Researcher: The target is UPF0102 protein F4X46_07545 from Chloroflexota, possibly just one domain of it: MRQTKEIGQRGERLARAYLRRQGYAILHSNWSCLDGELDIVARRAGSLVFVEVKTRRATNTEAALASINPKKRQRLLNAAYRYLHENGINPENPWRIDVIAIALAADGAATIAHVEDAFDW

The starting minibinder is: QNSVAAALAVALAMVGALLRANSKPGRKKPVTLTIYPPRRPDESDDDDDKRSHKTIPMTIPAAAQ

Structure prediction before any mutation:
């Protein structure tokens, strides 16, 4: 539990640094509502981008095969719409949901894979 | 050497699983890989914004090949 929380926090730090380097403005981190949670809310090139961050240790390829299930996917979609509503954002303005997958090795080696528009609804 | 390859392999496995579960066949997804080498002894964990890295843009078909 403690170690899992720490790896996720490291992954989210890397994801934010990556997004800043790619020209994204970070609007919120760890935004939550009753319907779900959003790891990162960012903006780039006139589009609002909700980013889900998945982090794994580089030692466990079996866990890497686990994916975001349909229930989590729906909660993510619901949280995105809640964010738009609470912030007065017209949902017809461009927005999308991305996934950032991160694998971390103990010696600091890492790979970040940023998948734009990750879900086909 | 091996840690970089392990991290790359795991990240690509995560992407493959994601796309198989969540993308329609025939769709191409933009994927950007950023690869960090092992930290040097003089690098801090807190310097993620300044770390050496390589970034590789690519496009991955949603359906497995």
């Amino acid at each position: 539990m403690r170690q899992t929380k720490e790896i996720g926090q490291r992954g989210e730090r890397l994801a934010r640094a990556y997004l800043r380097r790619q020209g994204y403005a970070i609007l919120h981190s760890n935004w939550s509502c009753l319907d779900g949670e959003l790891d990162i809310v960012a903006r780039r090139a006139g589009s609002l981008v909700f980013v889900e961050v998945k982090t794994r240790r580089a030692t466990n390829t079996e866990a890497a095969l686990a994916s975001i299930n349909p229930k989590k996917r729906q909660r993510l979609l619901n949280a995105a719409y809640r964010y738009l509503h609470e912030n007065g954002i017209n949902p017809e303005n461009p927005w999308r949901i991305d996934v950032i997958a991160i694998a971390l090795a103990a010696d600091g080696a890492a790979t970040i894979a940023h998948v734009e528009d990750a879900f086909d609804w | 050497q091996n840690s970089v390859a392990a991290a790359l392999a795991v990240a690509l496995a995560m992407v493959g699983a994601l796309l198989r579960a969540n993308s329609k066949p025939g769709r191409k997804k933009p994927v950007t890989l950023t690869i960090y080498p092992p930290r040097r002894p003089d690098e801090s964990d807190d310097d993620d914004d300044k770390r050496s890295h390589k970034t590789i843009p690519m496009t991955i078909p949603a359906a497995a090949q």

Modeller: All structures and changes in binding here are computed, and none has been confirmed by measurement.

Researcher: With A6W, A11Y, K24L and P30F, does the binder become less sticky toward the target?

Modeller: Yes, much less sticky, by prediction. W6 reaches target A105 and A109, but Y11 gives up alanine's contact with target T111, and neighbouring binder A7 and L8 lose their hold. The tyrosine may be too bulky there. L24 also drops a hydrogen bond to target D120. We keep the starting design as parent.

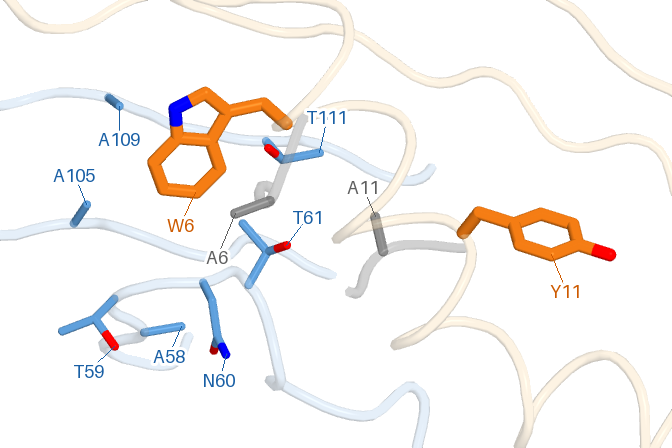
A6W and A11Y near target A58, A105, A109 and T111, with old side chains gray, new ones orange and target residues blue. Each close-up shows one of several predicted models, with close polar atoms joined by dashes; the text goes by what most predictions agree on, which may be fewer bonds.

Researcher: Do A6V, M14L, K24L and R39F reduce affinity?

Modeller: Yes, predicted affinity falls sharply, and no reliable complex emerges. The parent's M14 lies against target K54, R56, A64 and A101. Branched leucine may fit there less well than flexible methionine, though any of the four could be responsible.

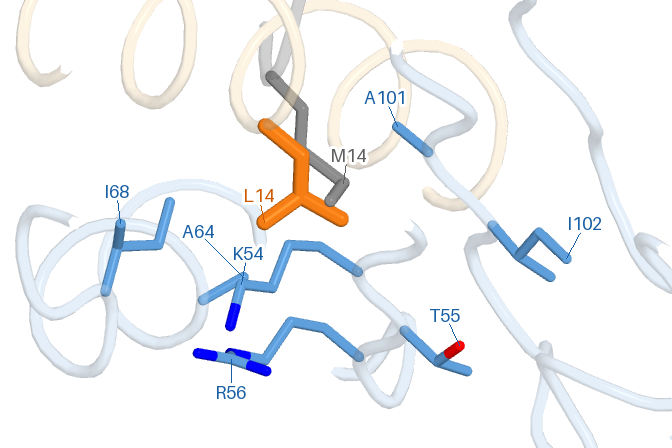
M14L beside target K54, R56, A64 and A101.

Researcher: Does the A7K, P37M mutant retain less affinity than the parent?

Modeller: Yes, far less is predicted, with no dependable pose. Binder A7 nestles against target A103 and A110, a nonpolar patch probably too tight for a long, charged lysine. Binder P37 only grazes the target.

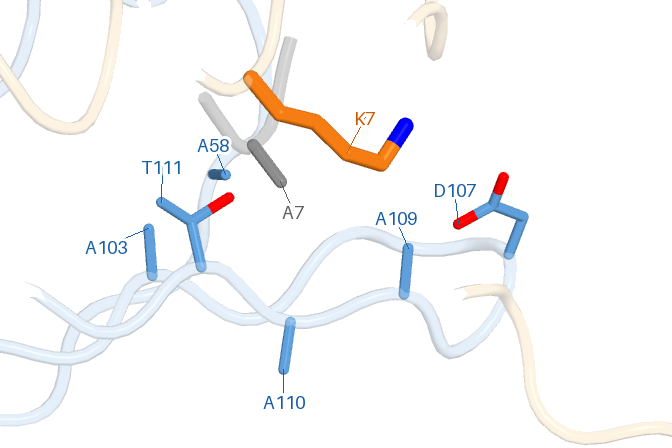
A7K beside target A103 and A110.

Researcher: Is the binder less sticky with K29Y and P37M?

Modeller: No, it is predicted to be about equally sticky, so the parent stays. Y29 replaces a salt bridge to target D120 with a hydrogen bond, while binder R27 gains a salt bridge to target D117, perhaps compensating. M37 is tolerated here, which points to A7K as the earlier problem.

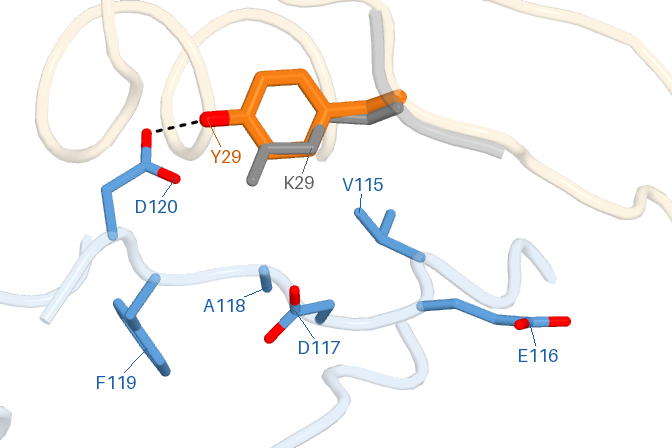
K29Y near target D117 and D120.

Researcher: Do A13K and P37L lower affinity?

Modeller: Yes, greatly, in the prediction, and the binder finds no convincing placement. The parent's A13, in the helix, and P37, in a loop, hardly meet the target, so their contacts don't explain it.

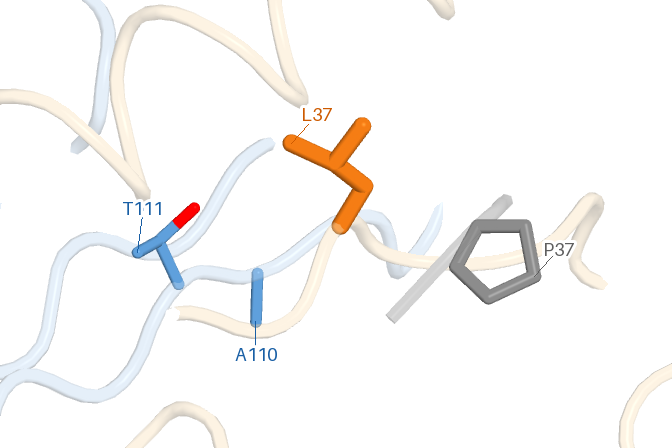
P37L, overlaid on the parent's pose, near target A110 and T111.

Researcher: Does a mutant with A21V, V31E, P37N and R39M retain less affinity?

Modeller: Yes, it is expected to retain far less, and its pose is unresolved. Binder V31 rests on target V115, and putting a charge into that hydrophobic contact could be costly, though V31E is not tested alone.

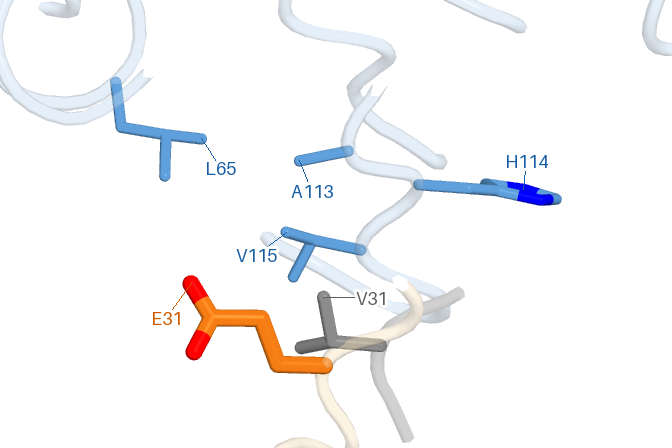
V31E near target A113, H114 and V115.

Researcher: With A6R and P30R, does the binder become less sticky?

Modeller: No, it becomes stickier in the model, and this is the new parent. Where alanine only brushed target A58, R6 stretches along A58, T59 and N60, hydrogen bonding to the A58 backbone and to N60. R30 keeps the backbone pairing with target E116 and lays its positive side chain against that acidic residue. Either or both may help.

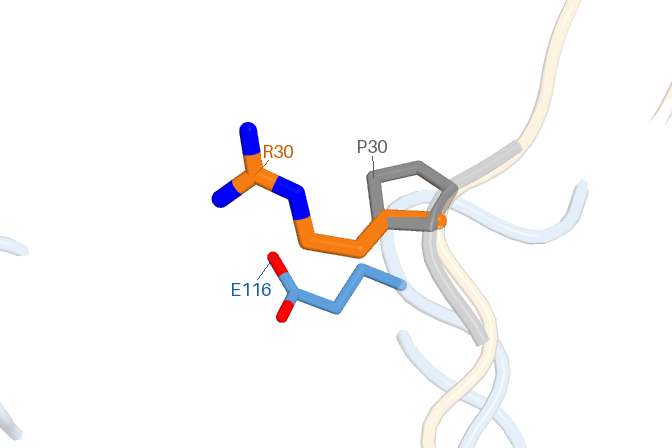
P30R beside target E116.

Researcher: Do R6N, R30Y, T32V and D48L reduce affinity?

Modeller: No, predicted affinity stays about level, and we keep the parent. N6 loses arginine's hydrogen bonds, Y30 and V32 hold only their backbone pairing, and L48 gives up a salt bridge to target R10. New contacts, including one from binder M14 to target T55, may offset this. The arginines at 6 and 30 therefore seem replaceable.

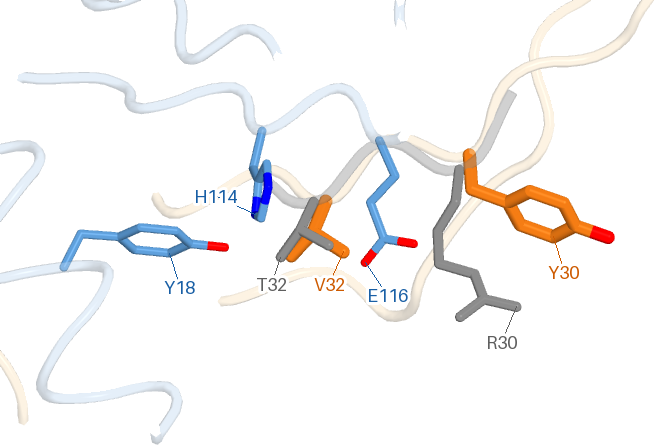
T32V and R30Y near target Y18, H114 and E116.

Researcher: Does the T34V, R39L, D45E mutant retain less affinity than the parent?

Modeller: No, it is predicted to hold more, and becomes the parent. V34 still pairs with the backbone of target I112, and having a methyl in place of threonine's hydroxyl, adds contact with target Y18. L39 removes a positive charge near target R10, plausibly easing repulsion, and touches target G108. E45 keeps the salt bridge to R10, while binder D46 takes over the one to target R13. Their separate effects are unknown.

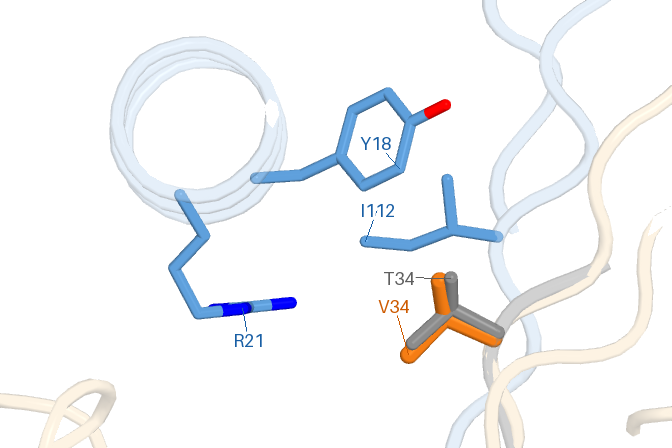
T34V beside target Y18, R21 and I112.

Researcher: Do A7K, K24Y and D48E make it less sticky?

Modeller: Yes, far less, as modelled. K7 loses alanine's seat on target A103 and A110, and binder S3 and L8 lose hydrogen bonds, again suggesting crowding. Y24 adds a hydrogen bond to the backbone of target W121, while E48 loses a salt bridge to target R21.

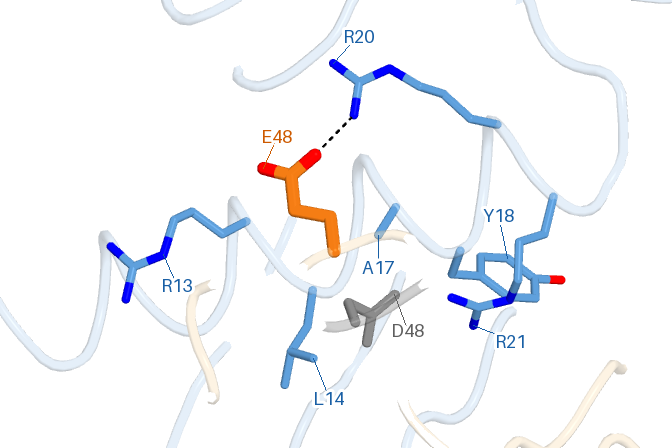
D48E near target A17, R20 and R21.

Researcher: Do R30L, I35R, E45Y and D46F reduce affinity?

Modeller: Yes, they are predicted to reduce it. Y45 and F46 lie against target R10 and R13 but cannot form the salt bridges that the acids did. L30 likewise loses one to target E116, while position 35 remains marginal. Lost charge pairing is a plausible cause.

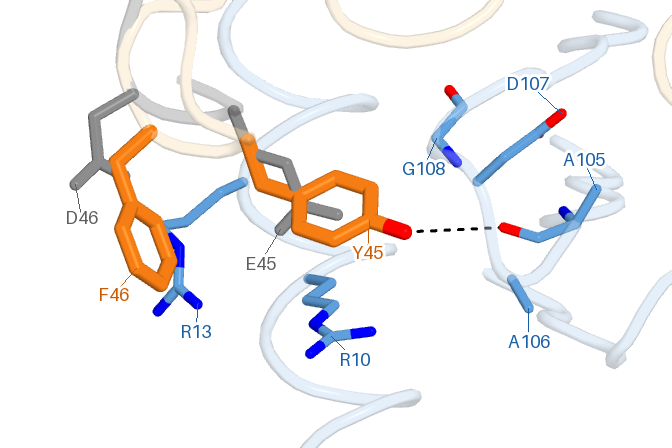
E45Y and D46F near target R10, R13 and G108.

Researcher: Does the A11M, A17P, K24L, P38I mutant retain less affinity?

Modeller: Yes, less by prediction. M11 extends from target T111 to I112 and A113, but L24 lets go of target D120 and I38 loses target A109. P17 also puts a proline, which lacks a backbone hydrogen bond donor, inside the binder's helix and may distort it.

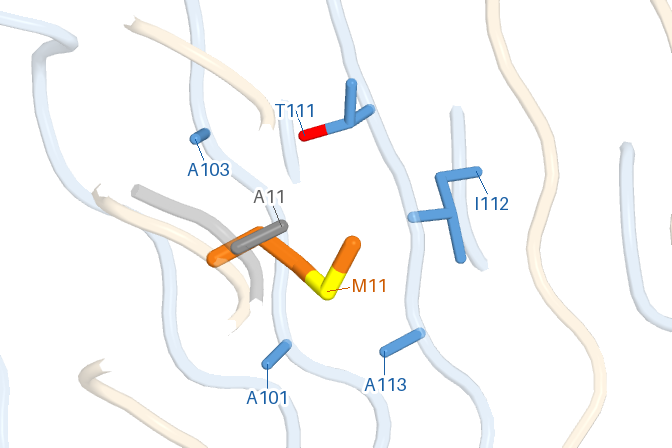
A11M beside target T111, I112 and A113.

Researcher: With A7Y, R27N and T32S, is the binder less sticky?

Modeller: Yes, the model makes it much less sticky. Y7 leaves target A103 and A110 for A58, A105 and A109, and binder S3 and L8 again lose hydrogen bonds. Since tyrosine is uncharged, size looks like the shared difficulty at position 7. S32 also loses contact with target Y18, while N27 gains a hydrogen bond to target D120.

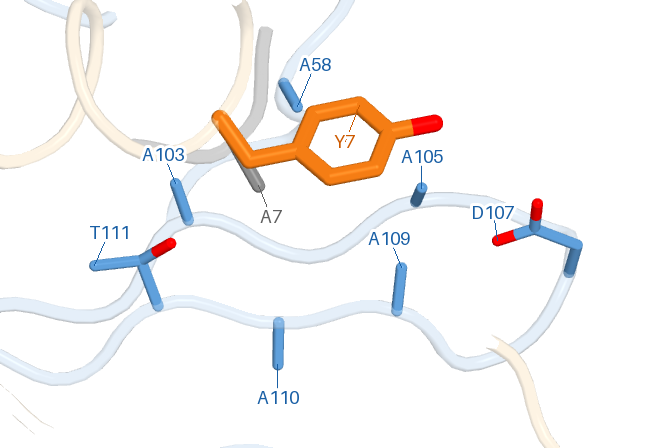
A7Y among target A58, A103, A105, A109 and A110.

Researcher: Do S23V and K29R reduce affinity?

Modeller: No, computed affinity is essentially unchanged, and the parent stays. R29 preserves lysine's salt bridge to target D120 and adds contact with target V115 and D117, so either basic residue seems to serve. V23, like serine, only skims the target.

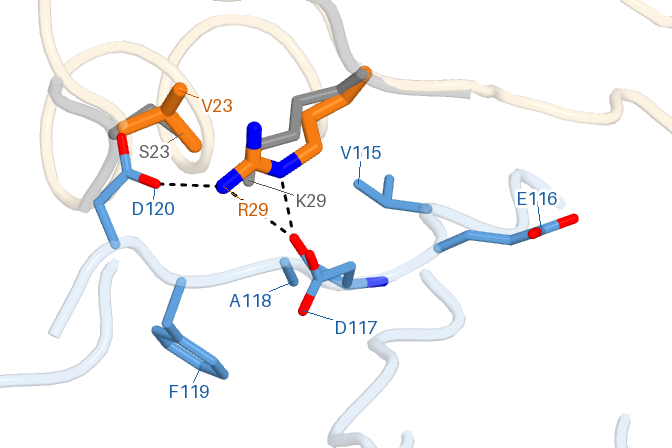
K29R and S23V near target V115, D117, A118 and D120.

Researcher: Does the G16P, S23V, H53T, A63P mutant retain less affinity than the parent?

Modeller: No, it is expected to hold more, and we carry it forward. The mutated residues' contacts don't explain why: P16 and P63 make no stable contact, V23 stays peripheral, and T53 mostly loses histidine's contact with target R21. Elsewhere, binder L18 moves from target V115 to A66, and binder K29 gains a salt bridge to target D117, so the effect may be indirect. A helical proline is evidently tolerated at 16.

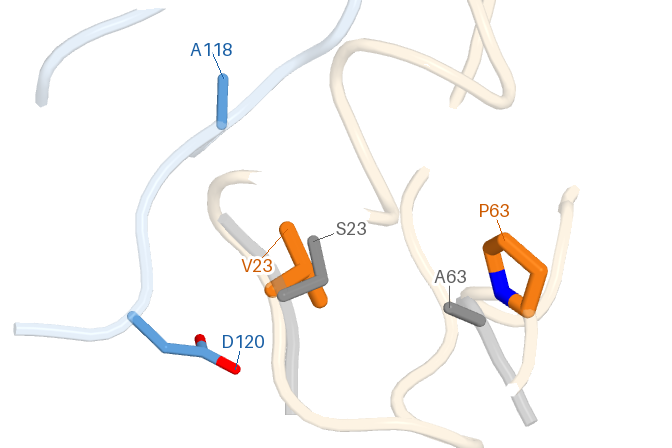
S23V and A63P, with target A118 and D120 shown.

Researcher: Do L18Y and R30L make the binder less sticky?

Modeller: Yes, less sticky in the prediction. Y18 keeps leucine's contact with target V99 and trades A66 for A118, but binder M14 and N22 lose contacts, as if the larger ring shifts the helix. L30 again forfeits the salt bridge to target E116. Either could contribute, and the parent stays.

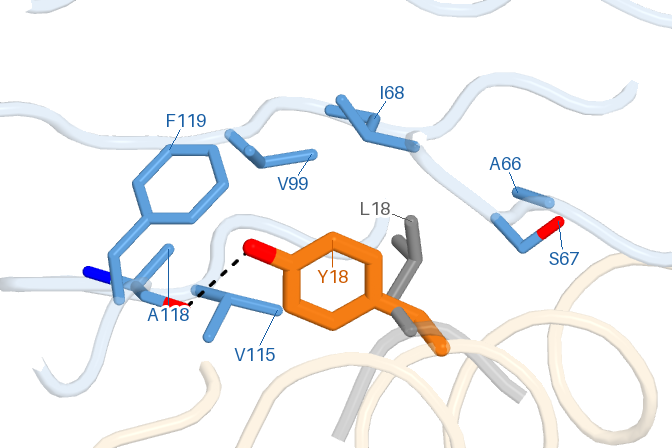
L18Y among target A66, V99, A118 and F119.

Researcher: Which design is best overall?

Modeller: The one carrying A6R, G16P, S23V, P30R, T34V, R39L, D45E, H53T and A63P. Its interface is modelled with confidence, and it is predicted to bind far better than the start: QNSVARALAVALAMVPALLRANVKPGRKKRVTLVIYPPLRPDESEDDDDKRSTKTIPMTIPAPAQ

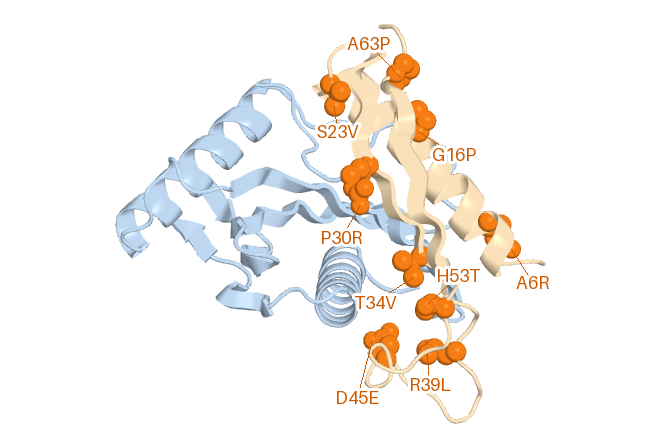
The final complex, with the target pale blue, the binder pale orange and side chains changed from the start as orange spheres.

Researcher: What does this target want from a binder?

Modeller: The predictions favor a helix lying close against the target's sheet, with small alanines at binder positions 7 and 11 and hydrophobic V10, M14 and L18. Alongside, binder residues 30 to 36 form a strand that pairs with target A110 to E116 and offers nonpolar V31, L33 and V34, plus aromatic Y36.

Charges should be complementary: basic residues at binder 27, 29 and 30 for target E116, D117 and D120, and acidic ones around binder 45 to 49 for target R10, R13 and R20. Single salt bridges can be spared, but losing several looks costly.

Above all, the predictions argue against long or bulky side chains at binder position 7. More tentatively, because those mutations came in groups, they disfavor enlarging A11 or L18, putting a charge at 31 and replacing K24.